# Designing an antibody Fv against a dihydrodipicolinate reductase family protein, round by round

The target is a dihydrodipicolinate reductase family protein from Campylobacterales, possibly one domain of it. The binder is an antibody Fv, a heavy-chain and a light-chain variable domain. Every pose and every binding effect below comes from computation; nothing was measured in a lab.

Target sequence: MKTYNVAIVGASGAVGQELIKGLEHSSFPIKKFVPLASVRSAGKKIKAFNKDHEILETTHEVFEKEEIDIAFFSAGGSVSEEFATSASKTSLVIDNTSFLGWIKSTFSRA

Starting design: VH: EVQLVESGPGLVQPSQSLSITCTVSGFPLKDYIIHWVRQSPGKGLEWLGVIYRSEITSYNAAFISRLSITKDNSKSQVFFKMNSLQPNDTAVYYCDRSERKGRPLPYWGQGTLVTVSA VL: DVLMTQSPLSLPVSLGDQASISCRSSQTLLSEYRSYGVEWYLQKPGQSPKLLIYKVSNRAYGVPDRFSGSGSGTDFTLKISRVEAEDLGVYYCFQSIRSTSTFGGGTKLEIK

In silico complex, binder last:
Amino acid sequence: MKTYNVAIVGASGAVGQELIKGLEHSSFPIKKFVPLASVRSAGKKIKAFNKDHEILETTHEVFEKEEIDIAFFSAGGSVSEEFATSASKTSLVIDNTSFLGWIKSTFSRA
Amino acid sequence: EVQLVESGPGLVQPSQSLSITCTVSGFPLKDYIIHWVRQSPGKGLEWLGVIYRSEITSYNAAFISRLSITKDNSKSQVFFKMNSLQPNDTAVYYCDRSERKGRPLPYWGQGTLVTVSA
Amino acid sequence: DVLMTQSPLSLPVSLGDQASISCRSSQTLLSEYRSYGVEWYLQKPGQSPKLLIYKVSNRAYGVPDRFSGSGSGTDFTLKISRVEAEDLGVYYCFQSIRSTSTFGGGTKLEIK
């Protein structure tokens, strides 16, 4: 089964945390999980998938640099407006929470 | 054989712009990431910036207001332009090829000396 | 930006000695997904720099095992177990884990 490098833009926010929970409770095949947020949150840790992950700063280059396959945008519209075009050059950009419903219906637990 | 060759003006007058062309061979430029580094007696090696496969760039904060990196994949050329040169910009300028993540830097050009007259 | 501070600036040795070069970052340089961006380069006189170590401790192709890298957090070390004449030159540490990259100031390895 193909596995994916997944980024969450806005990972420290409420919507981002709900997306992370949804991914944790799904069988979505994740190879690498990259939480992204503002510079103020960069370097802090969040717990996901039973381990700690360092939050990286959201930048224009991070999506190519970290080889992201799928980028979920859970931050406000201004963040999507600034970074979604850059992200879409090398990754699939998902900019709403209805995708989580599709993930659950398509990728069930084994 | 992977090669990178920097071609620059040699001598630049103060306040003028610097243009350097990095010509690459032995690999398709469109698939690789190119960095720019300079070396001066006062500061040693300084990382200046990078251009990714997607043509997104990232620059050293000290240079971002006067530096532009672009490329033409069909010509296998990367273009470095820096405005408002001063004598302390005298250095050897290198272009470097990295791996997919933009690191490490195993392939360096020979470098080109740029002198800014005092 | 992340500052990389090397010490010593000059390291005189006799051939066959062990050499140790320190590099300290102003910020922690760890990545949870094993993407370590600390590297070491050697520049011999009249040459472009050459990659020795990447990901803190991995030797590049063709680099002898007398070179070893270590470190974590903010403190990184390059060791040469038995210095040979071909090892002389200037060593630079380099970080590329943050959005911008930074070289250390360099350490000249030279004969006493």

Residues are numbered sequentially along each chain, not by an antibody scheme.

The starting design is the first baseline. Its heavy-chain CDR-H2 loop lies along a target helix rich in acid. Tyr52 covers Glu61, Glu64 and Lys65; Arg53 forms a salt bridge with Glu64; Ser54 hydrogen-bonds Glu64 and touches Lys89; Ile56 rests among His60, Glu61, Ser86 and Lys89. On the light chain, CDR-L1 residues Glu32 and Tyr33 reach target strands, and CDR-L3 residues Ser96 and Arg98 meet Lys65. In each round, substitutions are made together on the baseline, which changes only when a variant is predicted to beat it.

1. Problem. Two CDR-H2 substitutions come first, heavy-chain S54F and I56V. Are they something I'd regret ordering, binding-wise? Solution. Probably; predicted binding gets much worse, and the baseline stays. Ser54 hydrogen-bonds target Glu64 through both backbone and side chain, and Ile56 fills a patch around His60 and Glu61. With Phe54 and Val56, the model finds no placement it trusts. Phenylalanine has no hydroxyl to replace serine's side-chain bond, which may contribute.

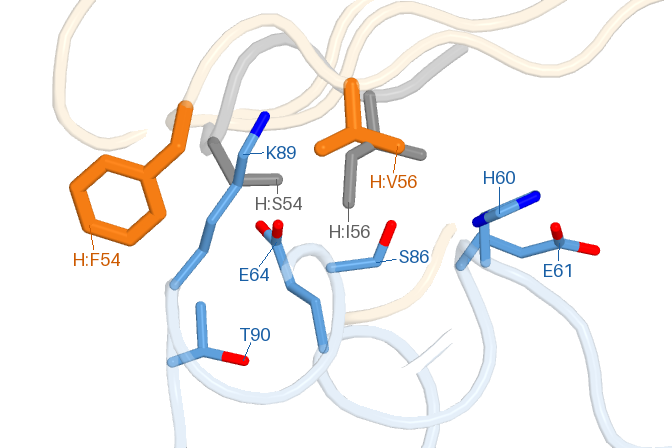
Heavy-chain S54F and I56V laid onto the earlier design's pose, near target His60, Glu61, Glu64, Ser86, Lys89 and Thr90, with old side chains gray, new ones orange and target residues blue. Throughout, dashed lines are the polar contacts of just the one model drawn; only those that persist from model to model count as bonds in the text.

2. Problem. Now take heavy-chain R53K in CDR-H2, heavy-chain K101R in CDR-H3 and light-chain S99D in CDR-L3. True or false: this variant would outperform the baseline in binding the target. Solution. False; it is predicted to underperform badly, so the baseline stands. Arg53 bonds and salt-bridges target Glu64, Lys101 rests on Glu67, and Ser99 only grazes Thr59, Glu61 and Lys65. None of the replacements has a reliable modelled contact. Two of the swaps keep their positive charge; the third places an acid near Glu61, a possible source of repulsion, though Lys65 is also close.

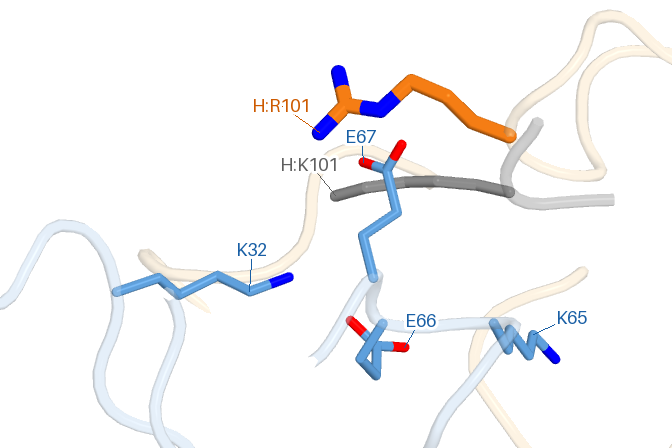
Heavy-chain K101R laid onto the earlier design's pose, with target Lys32, Lys65, Glu66 and Glu67.

3. Problem. Classify the effect of heavy-chain Y52F (CDR-H2) with light-chain Y33L (CDR-L1) on binding to the target as increased, decreased or unchanged. Solution. Decreased, by a large predicted margin; the baseline is kept. Tyr52 lies against target Glu61, Glu64 and Lys65, while Tyr33 covers Lys32 and Leu56. Neither new residue is placed with confidence. Leucine is smaller than tyrosine and has no ring, so it may cover less at position 33. Phe52 keeps its ring, and its share of the loss is unclear.

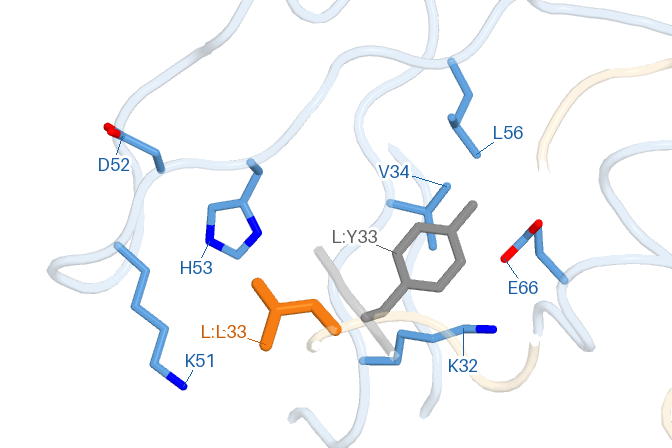
Light-chain Y33L, with target Lys32, Val34, Lys51, Asp52, His53, Leu56 and Glu66.

4. Problem. Are heavy-chain R53E and S54G, neighbors in CDR-H2, tolerated without loss of affinity? Solution. No, much affinity is predicted to be lost, and the baseline remains. Both original residues work on target Glu64: Arg53 with a salt bridge and a backbone hydrogen bond, Ser54 with backbone and side-chain hydrogen bonds. The variant yields no dependable pose. Glu53 would set a negative charge against a negative residue, so repulsion is a likely part of the trouble.

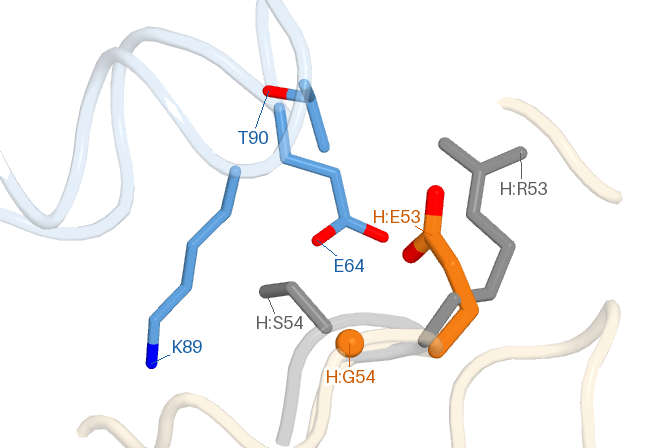
Heavy-chain S54G and R53E laid onto the earlier design's pose, with target Glu64, Lys89 and Thr90.

5. Problem. This round joins heavy-chain R53Q and I56V in CDR-H2 to light-chain S99T in CDR-L3. Is the variant a weaker or stronger partner for the target? Solution. Far weaker, the model predicts, so the baseline holds. Arg53 had its salt bridge to target Glu64, Ile56 its patch of His60, Glu61, Ser86 and Lys89, and Ser99 only a marginal touch. The new side chains cannot be located with confidence. Valine is slightly smaller than isoleucine and may fill that patch less well, but the three effects cannot be separated.

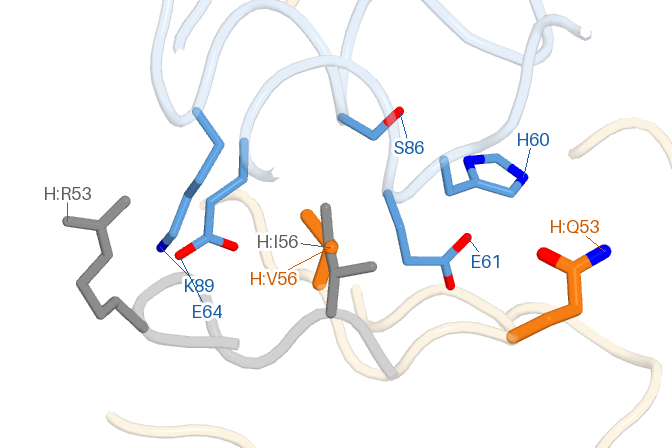
Heavy-chain I56V and R53Q, with target His60, Glu61, Glu64, Ser86 and Lys89.

6. Problem. How does the variant with heavy-chain I56M and S58L, both in CDR-H2, stack up against the baseline on binding? Solution. Well behind it, by prediction; the baseline is unchanged. Ile56 nestles among target His60, Glu61, Ser86 and Lys89, whereas Ser58 just brushes Glu61. The modelled complex loses its definition with Met56 and Leu58. Leucine is greasy and cannot hydrogen-bond through its side chain, a poor match for a charged glutamate, which may be one reason.

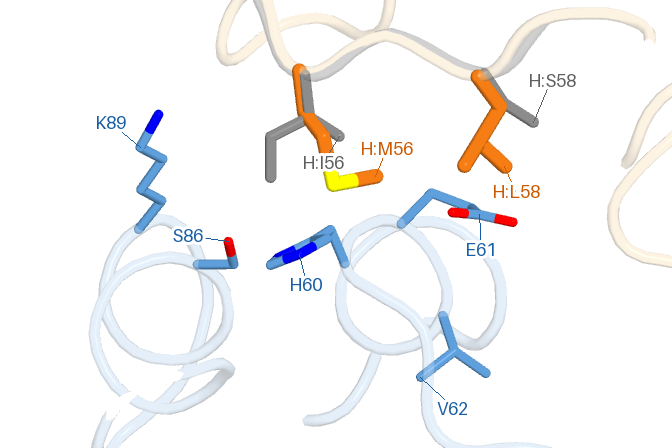
Heavy-chain I56M and S58L laid onto the earlier design's pose, with target His60, Glu61, Val62, Ser86 and Lys89.

7. Problem. Three charged residues enter together: heavy-chain Y52R and S54E in CDR-H2, and light-chain Y33K in CDR-L1. Is this trio something I'd regret ordering, binding-wise? Solution. Probably; binding is predicted to be much worse, and the baseline stays put. Tyr52 covered target Glu61, Glu64 and Lys65, Ser54 hydrogen-bonded Glu64, and Tyr33 covered Lys32 and Leu56. No trustworthy arrangement replaces these. Like charges now fall near each other, Glu54 by Glu64 and Lys33 by Lys32, so repulsion plausibly plays a part.

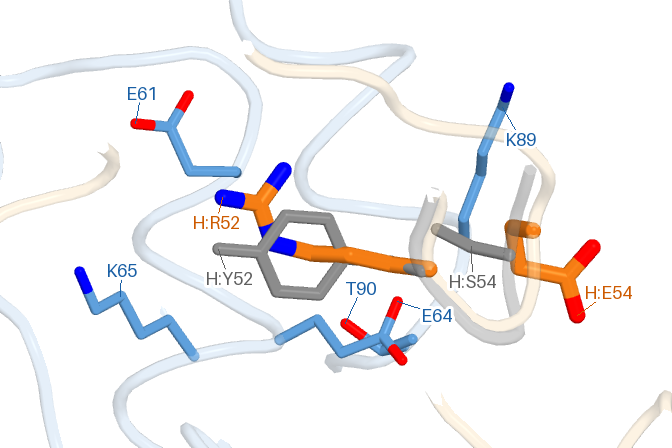
Heavy-chain S54E and Y52R laid onto the earlier design's pose, with target Glu61, Glu64, Lys65, Lys89 and Thr90.

8. Problem. Consider heavy-chain Y52S in CDR-H2 and light-chain E32Q in CDR-L1. True or false: the variant would outperform the baseline in binding the target. Solution. False; a steep drop is predicted, and the baseline is retained. Tyr52 spreads over target Glu61, Glu64 and Lys65, and the Glu32 side chain hydrogen-bonds the backbone of Glu54. Neither contact can be confirmed in the variant. Serine is far smaller than tyrosine, so lost coverage is a reasonable suspicion. Glutamine can still hydrogen-bond, which leaves its effect uncertain.

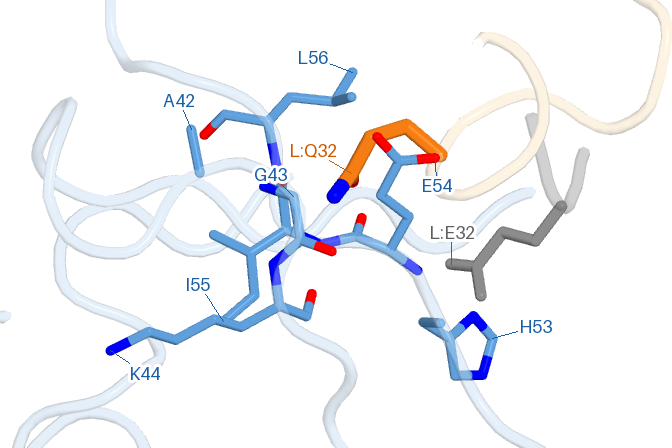
Light-chain E32Q laid onto the earlier design's pose, with target Ala42, Gly43, Lys44, His53, Glu54, Ile55 and Leu56.

9. Problem. Classify the effect of heavy-chain Y52H and R53K, side by side in CDR-H2, on binding to the target as increased, decreased or unchanged. Solution. Decreased, and strongly, according to the prediction; the baseline survives. Tyr52 had its broad contact with target Glu61, Glu64 and Lys65, and Arg53 its hydrogen bond and salt bridge to Glu64. The variant offers no pose worth reading in detail. Histidine's ring is smaller than tyrosine's and may cover less, while Lys53 preserves the positive charge without rescuing the pair.

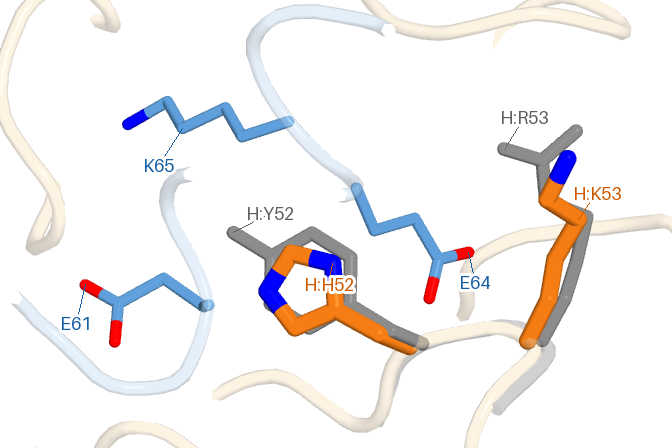
Heavy-chain Y52H and R53K laid onto the earlier design's pose, with target Glu61, Glu64 and Lys65.

10. Problem. Two gentle changes follow: heavy-chain I56V in CDR-H2 and light-chain Y33F in CDR-L1. Are they tolerated without loss of affinity? Solution. No, a large loss of affinity is predicted, and the baseline is not replaced. Ile56 touches target His60, Glu61, Ser86 and Lys89; Tyr33 touches Lys32 and Leu56. Again the model commits to no position for the new residues. One swap removes a methylene group and the other a hydroxyl. The contacts alone do not explain so large a drop.

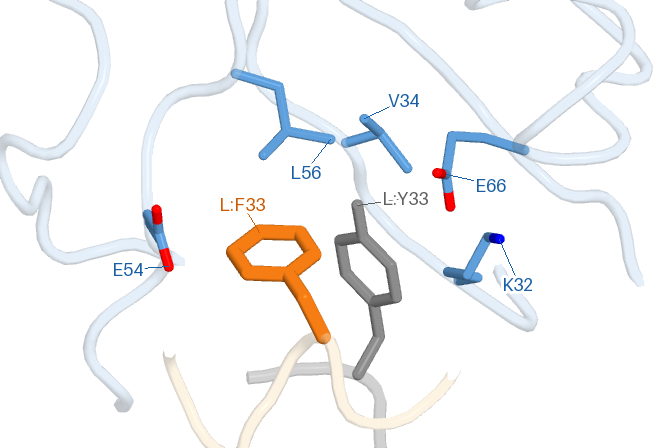
Light-chain Y33F laid onto the earlier design's pose, with target Lys32, Val34, Glu54, Leu56 and Glu66.

11. Problem. This round pairs heavy-chain R100Y (CDR-H3) with light-chain L30Y (CDR-L1) and R98H (CDR-L3). Is the variant a weaker or stronger partner for the target? Solution. Apparently neither; predicted binding is about level, so the baseline is kept and these substitutions are dropped. Arg100 had only a faint contact with target Glu67, and Tyr100 has no lasting one. Tyr30 gains contact with Lys45 and Glu54, where Leu30 merely grazed Glu54. His98 loses arginine's salt bridge to Glu54 but keeps the backbone hydrogen bond to Lys65. Light-chain Arg34 also picks up Leu56. Gains and losses may simply offset each other.

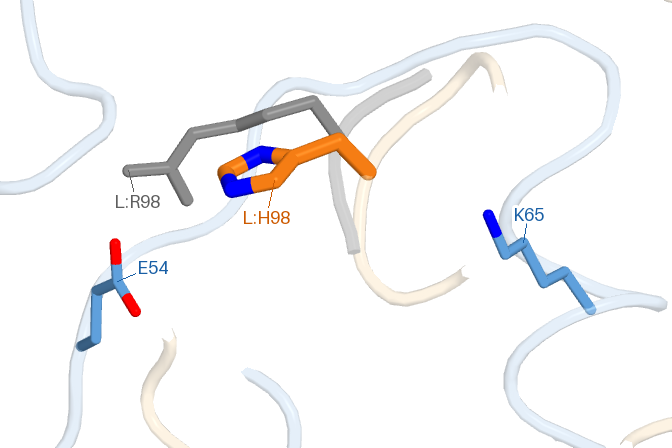
Light-chain R98H, with target Glu54 and Lys65.

12. Problem. Next come heavy-chain S58N (CDR-H2), heavy-chain R100K (CDR-H3) and light-chain L30N (CDR-L1). How does the variant stack up against the baseline on binding? Solution. Clearly ahead of it, by prediction, so all three carry forward in a new baseline. Asn58 now hydrogen-bonds target Glu61, which Ser58 barely reached, and Asn30 hydrogen-bonds Glu54, where Leu30 made only slight contact. Lys100 holds no stable contact. Elsewhere, light-chain Arg34 meets Leu56 and the Ile97 backbone bonds Lys65. Polar asparagines beside acidic residues are a sensible match, though the round does not divide the credit.

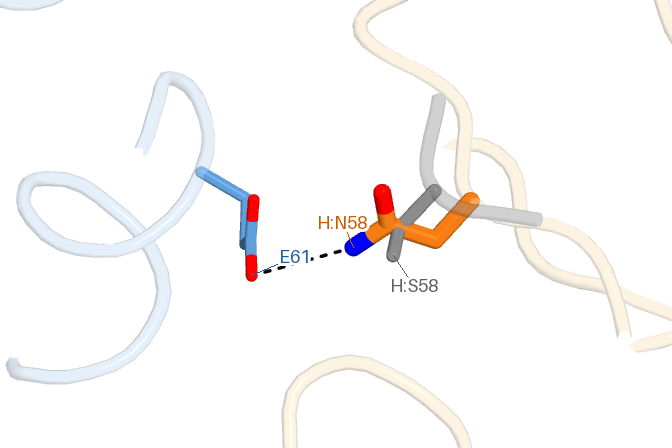
Heavy-chain S58N, with target Glu61.

13. Problem. On the new baseline, CDR-H2 receives heavy-chain Y52W and R53T. Is this pair something I'd regret ordering, binding-wise? Solution. No, it is predicted to improve binding by a large margin, and both substitutions join the baseline. Tyr52 had been covering target Glu61 and Glu64; Trp52 covers both and Lys65 as well. Thr53 gives up arginine's salt bridge to Glu64 but keeps the backbone hydrogen bond and adds another hydrogen bond to the same residue. The light-chain Ser35 backbone gains a bond to Glu66, while heavy-chain Lys101 lets go of Glu67. Tryptophan's larger aromatic surface may help, but the pair was tested only together.

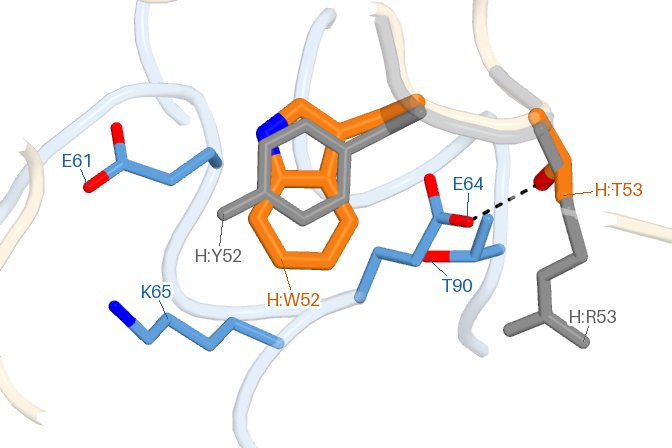
Heavy-chain Y52W and R53T, with target Glu61, Glu64, Lys65 and Thr90.

14. Problem. Attention moves to the light chain, with Y36H in CDR-L1 and S96M and R98Y in CDR-L3. True or false: the variant would outperform the baseline in binding the target. Solution. False; it is predicted to fall far short, and the baseline stays. All three original residues meet target Lys65, Tyr36 by side-chain contact, Ser96 and Arg98 through backbone hydrogen bonds. The variant's interface cannot be modelled with confidence. Histidine is smaller than tyrosine and may cover Lys65 less, but the contacts do not show which change matters most.

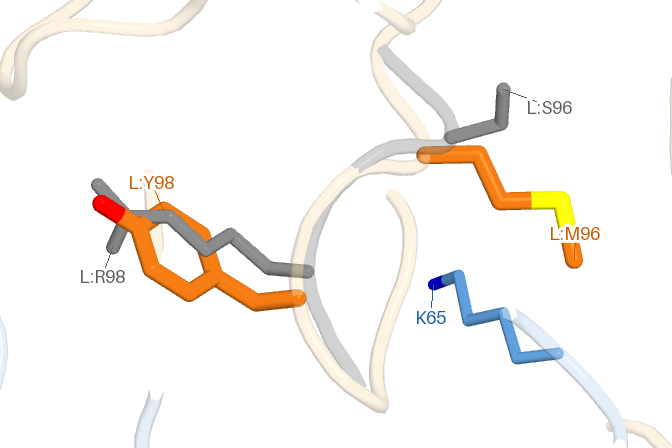
Light-chain R98Y and S96M laid onto the earlier design's pose, with target Lys65.

15. Problem. Classify the effect of light-chain S35K (CDR-L1) and S96E (CDR-L3) on binding to the target as increased, decreased or unchanged. Solution. Decreased, plainly though not drastically, in the prediction; the baseline remains. Ser35 is busy: it hydrogen-bonds target Lys32, Glu67 and the backbone of Lys65, and its own backbone bonds Glu66. Lys35 keeps no steady contact. Glu96 does gain a salt bridge with Lys65, replacing serine's backbone bond, but Tyr33 loses Lys51 and Ile97 loses Lys65. A lysine near Lys32 and Lys65 may meet repulsion, and the new salt bridge does not make up the difference.

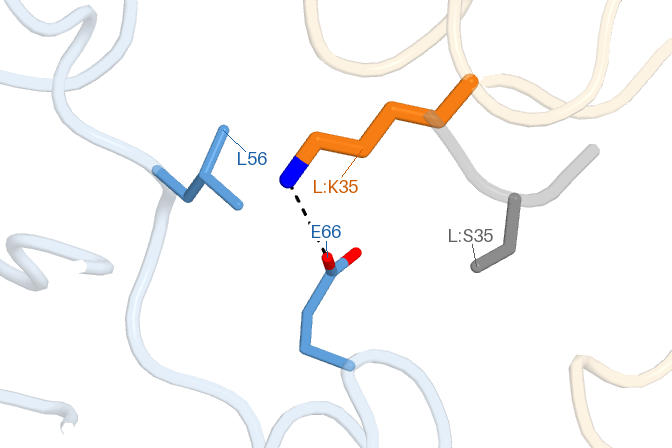
Light-chain S35K, shown with the old binder laid onto the new pose, with target Leu56 and Glu66.

The best design overall is therefore the baseline set in round 13. It differs from the start by heavy-chain Y52W, R53T, S58N and R100K and light-chain L30N, and its predicted binding is far better than the start's.

Final design: VH: EVQLVESGPGLVQPSQSLSITCTVSGFPLKDYIIHWVRQSPGKGLEWLGVIWTSEITNYNAAFISRLSITKDNSKSQVFFKMNSLQPNDTAVYYCDRSEKKGRPLPYWGQGTLVTVSA VL: DVLMTQSPLSLPVSLGDQASISCRSSQTLNSEYRSYGVEWYLQKPGQSPKLLIYKVSNRAYGVPDRFSGSGSGTDFTLKISRVEAEDLGVYYCFQSIRSTSTFGGGTKLEIK

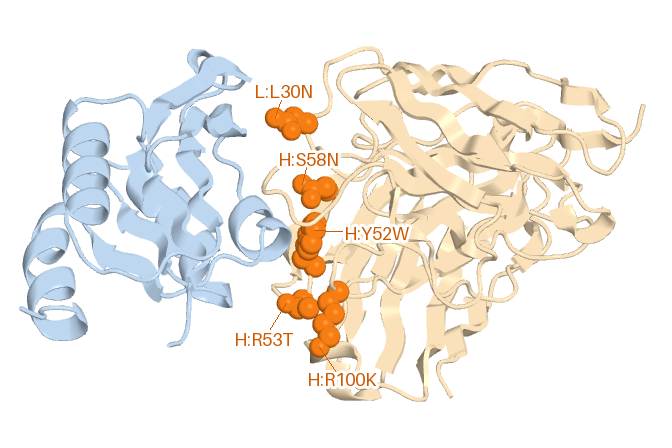
The whole final complex, target pale blue and binder pale orange, with the side chains that differ from the start as orange spheres.

What does this target want from a binder? The predictions favor a CDR-H2 loop that covers the acidic helix around Glu61 and Glu64. At heavy-chain 52 they favor a large aromatic, tryptophan; Phe, His, Ser and Arg all sat in losing variants. At 53, threonine's small hydrogen-bonding side chain did well, while Lys, Gln and Glu did not, so a positive charge there seems neither necessary nor sufficient. Serine at 54 and isoleucine at 56 look worth keeping, since every variant that changed them fell well behind. At 58, polar asparagine is favored over greasy leucine.

On the light chain, the predictions favor asparagine at 30, near Glu54, and the original Tyr33, Ser35, Tyr36 and Ser96, which serve the strands and Lys65. Position 98 is less clear: histidine appeared in a tie, tyrosine in a heavy loss. Heavy-chain 100 makes little contact and probably matters less.

The things to avoid are acids facing Glu61 or Glu64, lysines crowding Lys32 or Lys65, and trimming the side chains that cover the helix. One caution applies throughout: substitutions always came in groups, so each lesson about a single position is a lead to test alone, not a settled rule.